# Side-chain edits in a minibinder against a bacterial antibiotic biosynthesis monooxygenase

This site on a bacterial antibiotic biosynthesis monooxygenase poses a mixed chemical problem. Its β-strands display hydrophobic side chains next to acidic and basic ones, so a binder has to cover greasy surface while accommodating charges of both signs. The structures and binding outcomes described here are computer predictions, not measurements.

Target sequence: MVFVIIRMKAIPGKRKELLQTFSSLIGSIRTDKGCNRCDVCQSTEDENKILLLEEWDSQENLNLHLKSGRFRVIRGATNLLQEPFKMMFLKAFHPAGLEEN

Starting binder, 90 residues: NKEKKISELSMRVIELMIALGSEDETVEVPESLARAFMNFAYFLEDPKGDRDEFIKILEEFLKQVEKEDDEGLKEIEEALKEIIKLLKSN

Predicted starting complex, target first:
Amino acid sequence: MVFVIIRMKAIPGKRKELLQTFSSLIGSIRTDKGCNRCDVCQSTEDENKILLLEEWDSQENLNLHLKSGRFRVIRGATNLLQEPFKMMFLKAFHPAGLEEN
Amino acid sequence: NKEKKISELSMRVIELMIALGSEDETVEVPESLARAFMNFAYFLEDPKGDRDEFIKILEEFLKQVEKEDDEGLKEIEEALKEIIKLLKSN
């Protein structure tokens, strides 16, 4: 199981455009092989802080997502951000042999 | 006020967790810690539970953080304790 946390700081005035971009993408991402969850949330304290939360069943399926055209659109959204987005990959470890192909 | 402080500390926990991994670096953790963090993050995104539910999520996350006994998690540990304290102060 691999989790992806992407933190973004939208340029003021570009928040709606950024959210619309993700609104159109997350439905498609959720249908990708191995995607267990894909959600966008806003900070209640700062509307311009946006988190993308993803849950993938394997590193292999995550890697396919990272190479996808949809992920290129996510990377291209940098023009709407005050600073480059920050991305964390969180890999949960388990006893070997249960979740591998 | 308490609600604003809780929100600020909750977002600080998210930022501290992200800071554990450099960009493009995978952080490997026990599944119990990963799940506890993600449950906390999901609750912040869509809070369907009440204060008691949030306290349960926070206490499980704190338990997993303390179990690691990791210096890099100390700021996260302290923030979680403060959030719980604020929630229980009524």

In the starting model, the binder's first and second helices lay against the target, and the short strand between them paired with the target's F89–F93 segment. Each variant was built from, and compared with, the best design so far.

## P30→Q + Y42→L

P30→Q + Y42→L was predicted to be severely damaging, and no reliable complex emerged. The binder's P30 had rested on target F93, while its Y42 lay against target R37 and L53 and hydrogen-bonded to E55. Leucine cannot make that bond, and glutamine lacks proline's backbone constraint, so either edit could have been responsible.

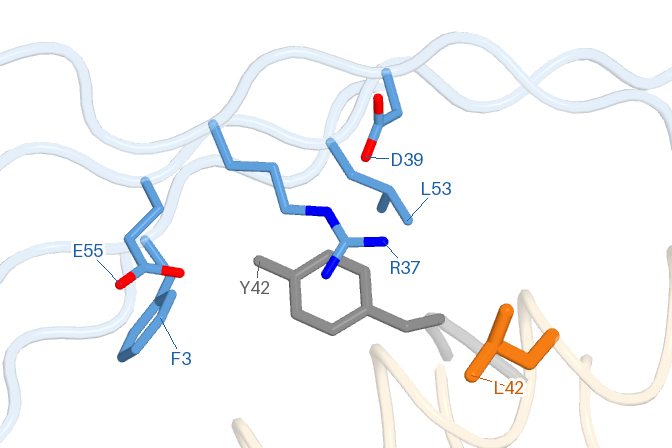
Y42→L laid onto the earlier pose near target R37, L53 and E55, with the old side chain gray, the new one orange and target residues blue. Only one of the repeated predictions is pictured each time, with dashes for its possible hydrogen bonds; the discussion ignores those that don't recur across predictions.

## S7→Y + M11→L

The modelled interface deteriorated with S7→Y + M11→L. In the binder's first helix, S7 had hydrogen-bonded to target T44, whereas tyrosine only brushed target Q42–E45. Leucine reached target S43 less well than the longer methionine had, and binder A34 lost contact with target L90. Both replacements seemed to fit more loosely.

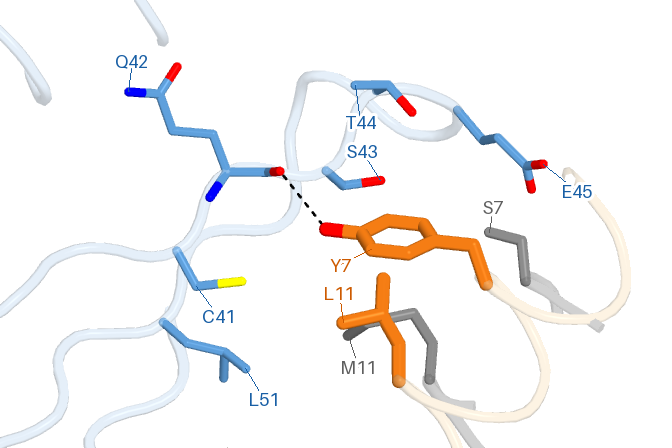
S7→Y + M11→L beside target Q42, S43, T44 and E45.

## E8→W + E31→D

E8→W + E31→D was predicted to be neutral. Binder position 8 only grazed target E45 with either side chain. At the start of the second helix, D31 still lay on target A92 and replaced glutamate's hydrogen bond to H94 with packing, while its backbone bonded to F93. These changes may have balanced out, and the starting design was kept.

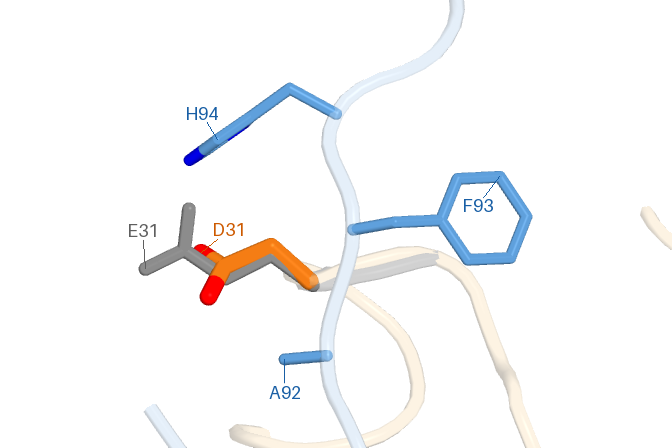
E31→D with target A92, F93 and H94.

## L20→D + E23→M

L20→D + E23→M was expected to reduce affinity. The binder's L20 had lightly touched target M88, and aspartate made no lasting contact. Loop residue M23 settled on target F85 and binder P30 reached target P95, but binder A34 left target L90. These contacts do not clearly explain the decline, though a charge replacing leucine might have unsettled the first helix.

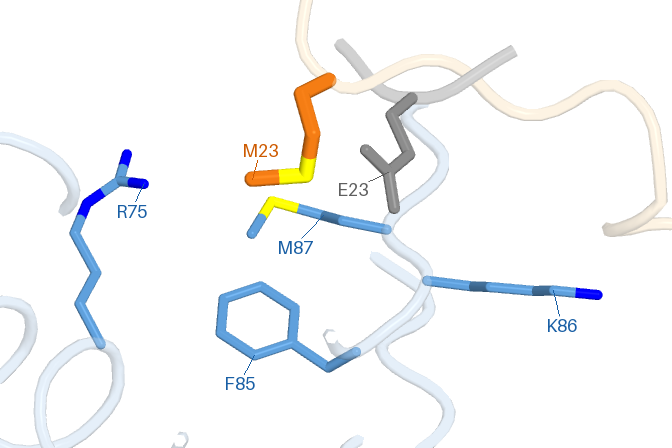
E23→M near target F85, K86 and M87.

## E15→A + R35→Q

Predicted binding weakened sharply with E15→A + R35→Q, which gave no trustworthy pose. Binder E15 had formed salt bridges with target R7 and K49, and binder R35 had paired with target E55 while lying on F3. Neutralizing both probably removed charge complementarity from both helices at once.

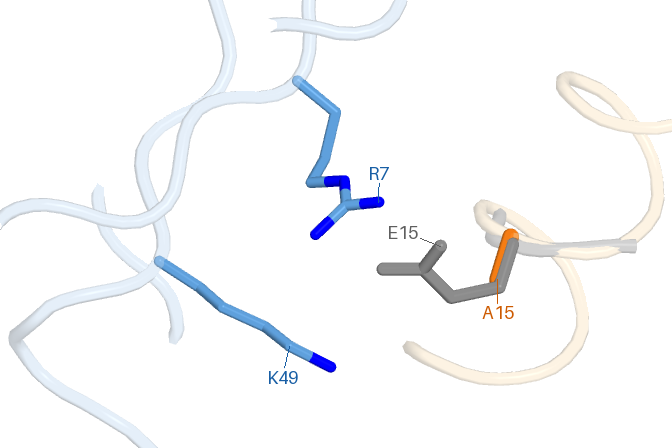
E15→A superimposed on the earlier pose, with target R7 and K49.

## P30→L + E31→H

P30→L + E31→H was predicted to be strongly deleterious, leaving the binder's placement uncertain. These residues join its strand to its second helix, where P30 had contacted target F93 and E31 had engaged A92 and H94. Although leucine is also hydrophobic, it may not preserve the shape of this junction, and histidine could have disturbed the neighboring hydrogen bond.

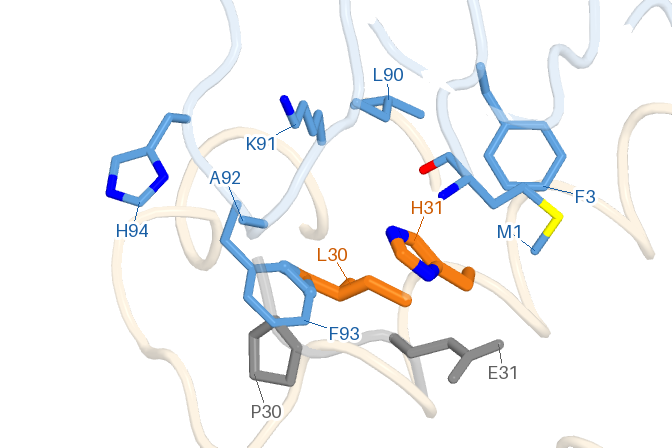
P30→L + E31→H near target A92, F93 and H94.

## E25→D + A41→K

With E25→D + A41→K, the modelled interface deteriorated badly and no dependable pose remained. Binder E25, in a loop, had only skimmed target F89, and A41, in the second helix, had hardly reached target L53. Shortening the acid was a modest change, so the likelier cause was placing lysine's charge against a hydrophobic part of the target's sheet.

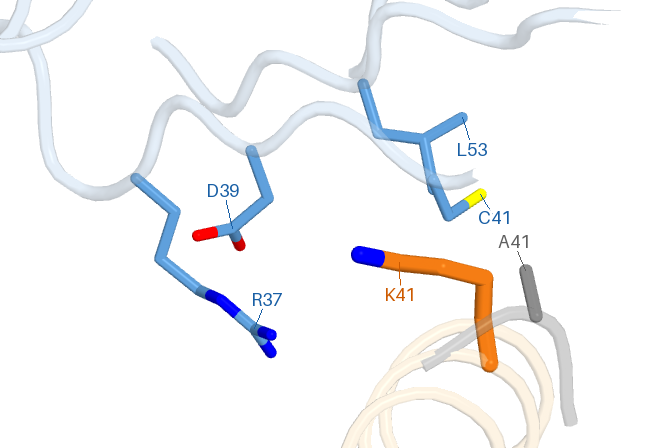
A41→K with target R37, D39, C41 and L53.

## E28→N + P30→A

A large loss of affinity was predicted for E28→N + P30→A, with no convincing docked arrangement. Both edits fell in the binder's strand, where E28 had lain along target K91 and P30 on F93. Asparagine gives up length and a charge complementary to lysine. Proline had now been replaced in three badly predicted variants, which suggested that it mattered, although it was never changed alone.

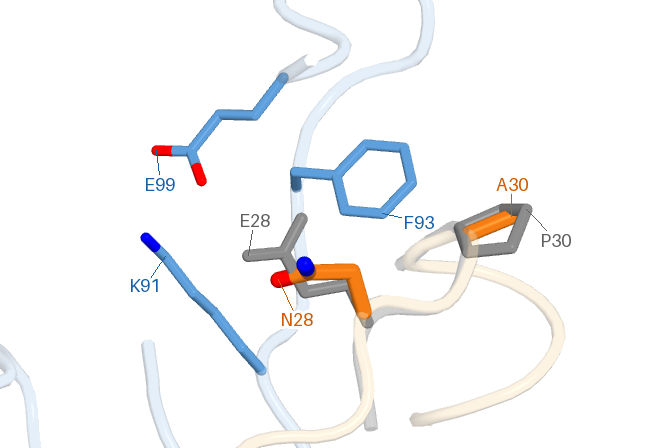
E28→N + P30→A beside target K91 and F93.

## E15→M + F37→L

E15→M + F37→L was predicted to weaken binding. Binder M15 still touched target R7 but could not form glutamate's salt bridges. In the second helix, L37 kept phenylalanine's contact with target I5 but no longer reached L90, and binder A34 also lost L90. Nonpolar packing apparently did not make up for the missing charge and ring.

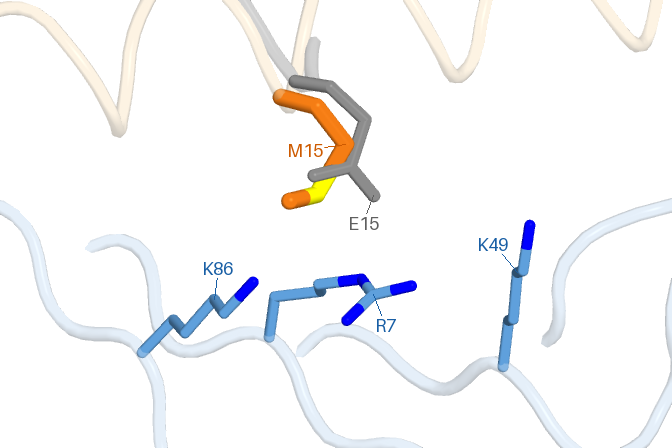
E15→M with target R7, K49 and K86.

## E8→D + E15→R

E8→D + E15→R was expected to reduce affinity greatly, and the complex could not be modelled reliably. Binder position 8 was peripheral and had already accepted tryptophan in a neutral variant. The more plausible cause was the charge reversal at position 15, which would set an arginine against target R7 and K49.

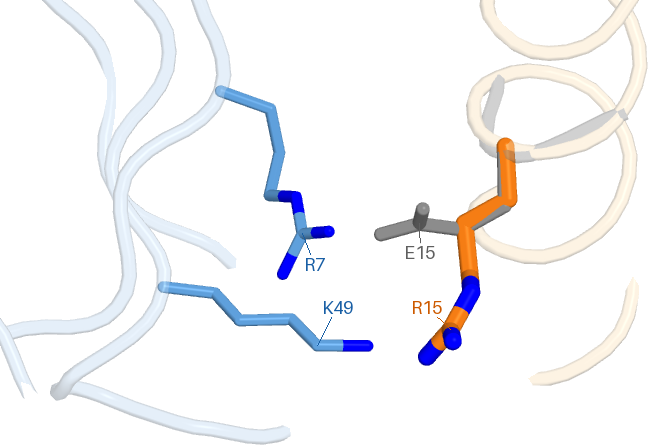
E15→R overlaid on the earlier pose, beside target R7 and K49.

## E28→M + F37→Y

The prediction for E28→M + F37→Y was highly damaging, with no well-defined binding mode. Methionine removed the binder's negative charge beside target K91. Tyrosine added a hydroxyl to a ring that had sat against target I5 and L90, neither of whose side chains can accept a hydrogen bond. Either change could account for the result.

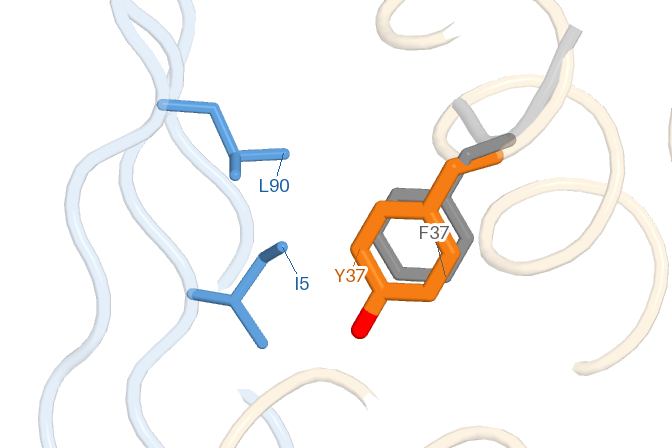
F37→Y next to target I5 and L90.

## V27→Y + R35→M

V27→Y + R35→M was predicted to be deleterious. In the binder's strand, Y27 retained the backbone bonds to target F89 and K91 and the contact with L90, but lost M88. Binder M35 still covered target F3, without arginine's salt bridge to E55. A new backbone hydrogen bond between binder E8 and target E45 evidently did not compensate.

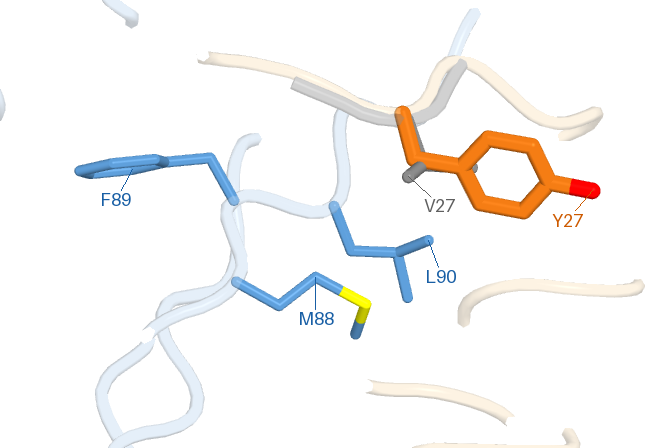
V27→Y alongside target M88, F89 and L90.

## E15→D + A41→L

E15→D + A41→L was predicted to be beneficial, and this variant became the best design so far. Binder D15 kept the salt bridge to target R7 and packed against it, though the bridge to K49 was lost. Where alanine had scarcely reached target L53, binder L41 contacted both L53 and I5. Binder P47 also met target T44, while binder I18 left target I5.

Filling a hydrophobic gap is an appealing explanation, consistent with the poor prediction for lysine at that position, but neither edit was tested alone.

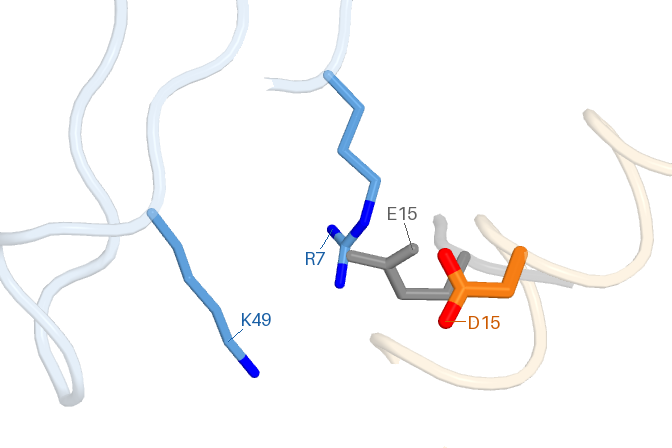
E15→D with target R7 and K49.

## D24→G + E45→S

The modelled interface improved with D24→G + E45→S, and both edits were carried forward with D15 and L41. Binder position 24, in a loop, had only marginal contacts as either residue. Binder S45 stayed on target C41 but gave up glutamate's hydrogen bond to the backbone of target Q42, and binder P47 lost target T44.

Those losses do not explain a gain. However, binder E45 had sat near target D39 in the starting model, so serine may have relieved repulsion between acids. Glycine may also have eased the loop's conformation.

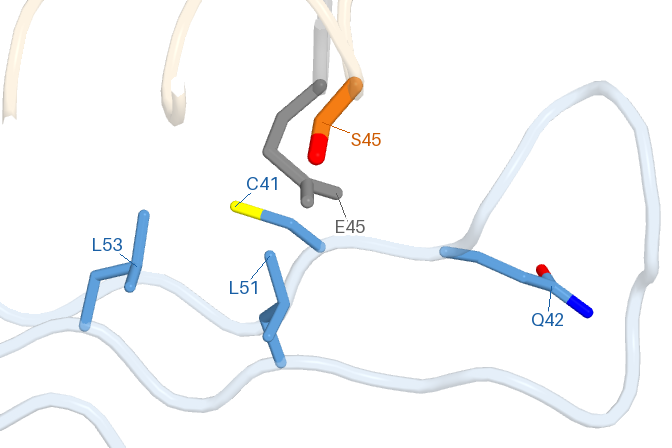
E45→S near target C41, Q42, L51 and L53.

## V27→D + V29→F

V27→D + V29→F was predicted to weaken binding drastically, and no credible pose was found. Both binder valines had contacted target L90, with V27 also on M88, while their backbones paired with target F89, K91 and F93. Aspartate is poorly suited to strands and hydrophobic surroundings, and phenylalanine may have been too bulky to preserve the pairing.

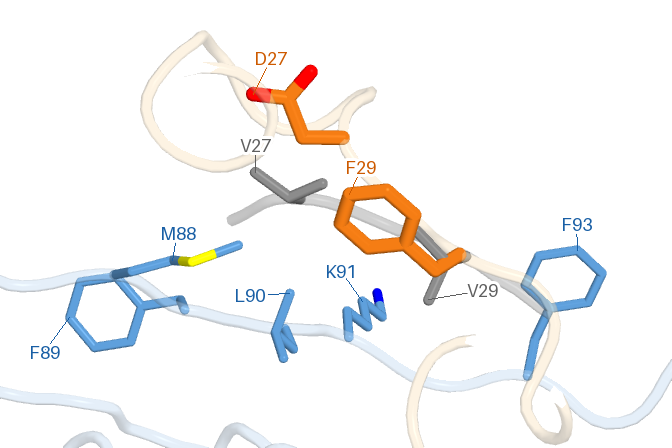
V27→D + V29→F along target M88–K91 and F93.

## S7→A + T26→I

S7→A + T26→I was predicted to be tolerated, without displacing the best design so far. Binder S7 now rested on target E45, and alanine did the same. Just before the binder's strand, I26 kept threonine's contact with target K91 but lost F89. Extra hydrophobicity offered no evident advantage there.

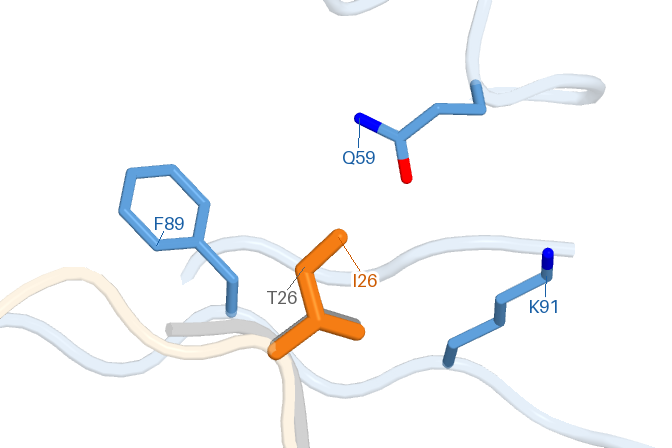
T26→I with target F89 and K91.

## S7→A + E53→G

Expected affinity was essentially unchanged by S7→A + E53→G, and neither edit was kept. Binder A7 again lay on target E45, suggesting that the serine hydroxyl was dispensable in this design. Position 53, in the binder's third helix, had no persistent target contact before or after. Binder M11 gained contact with target R7, to no apparent benefit.

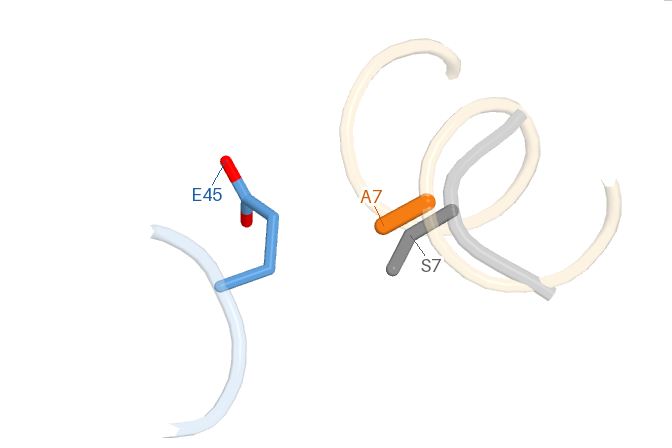
S7→A beside target E45.

## M38→W + Y42→F

M38→W + Y42→F was predicted to be very damaging. Binder W38 kept methionine's contacts with target F3 and I5 and extended to L53 and E54. Binder F42 stayed on target R37 and L53 and reached D39, but lacked the hydroxyl that had bonded to E55.

Nearby, binder A34 lost target L90, R35 lost target F3, and L41 lost target I5. Tryptophan may have wedged the second helix away from the sheet, though its effect cannot be separated from that of the missing hydrogen bond.

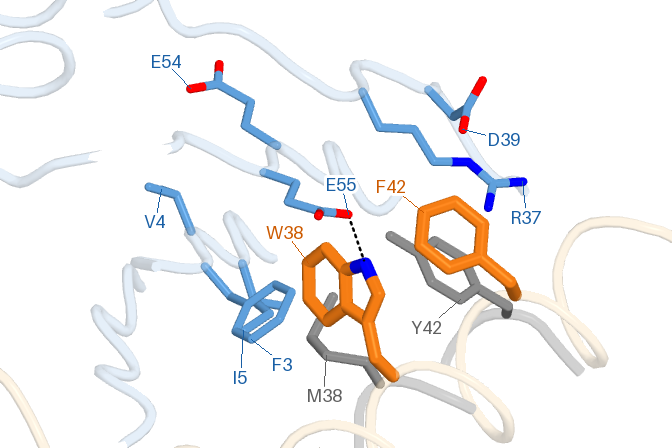
M38→W + Y42→F among target F3, I5, R37, D39 and E55.

## The resulting design

The best design overall carried E15→D + D24→G + A41→L + E45→S. Its interface was modelled with confidence, and it was predicted to bind much better than the starting design.

Final sequence: NKEKKISELSMRVIDLMIALGSEGETVEVPESLARAFMNFLYFLSDPKGDRDEFIKILEEFLKQVEKEDDEGLKEIEEALKEIIKLLKSN

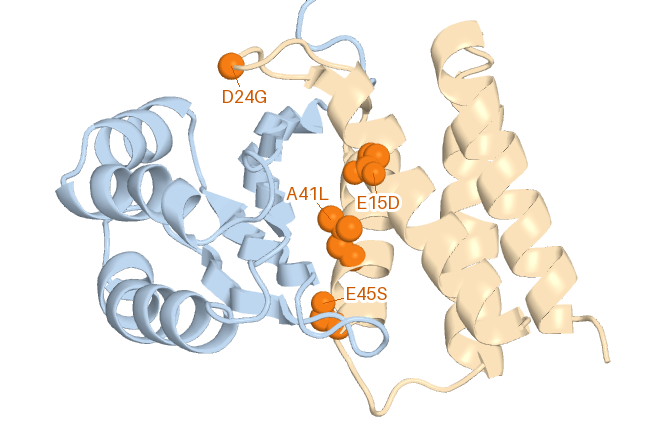
The final complex, with the target pale blue, the binder pale orange and the side chains that differ from the start as orange spheres.

## What this target wants from a binder

Because edits came in pairs, the preferences at individual positions are inferences. The predictions favored a binder strand paired with target F89–F93, with compact valines at 27 and 29, glutamate at 28 beside target K91, and proline at 30 on target F93. Either acid appeared acceptable at binder position 31.

They also favored closely fitted hydrophobic side chains over target F3, I5, L53 and L90, supplied by binder A34, F37, M38 and L41. Around this patch, the preferred binder residues were an acid at 15 for target R7, arginine at 35 and tyrosine at 42 for target E55, and a small neutral residue at 45 near target C41 and D39. Glycine was compatible with the binder's loop at 24, and position 8 seemed permissive.

The predictions argued against removing or reversing the binder's salt-bridging charges, replacing its P30, putting charged or hydroxyl groups against the hydrophobic patch, and adding bulky rings at binder positions 27, 29 or 38, which were already well packed.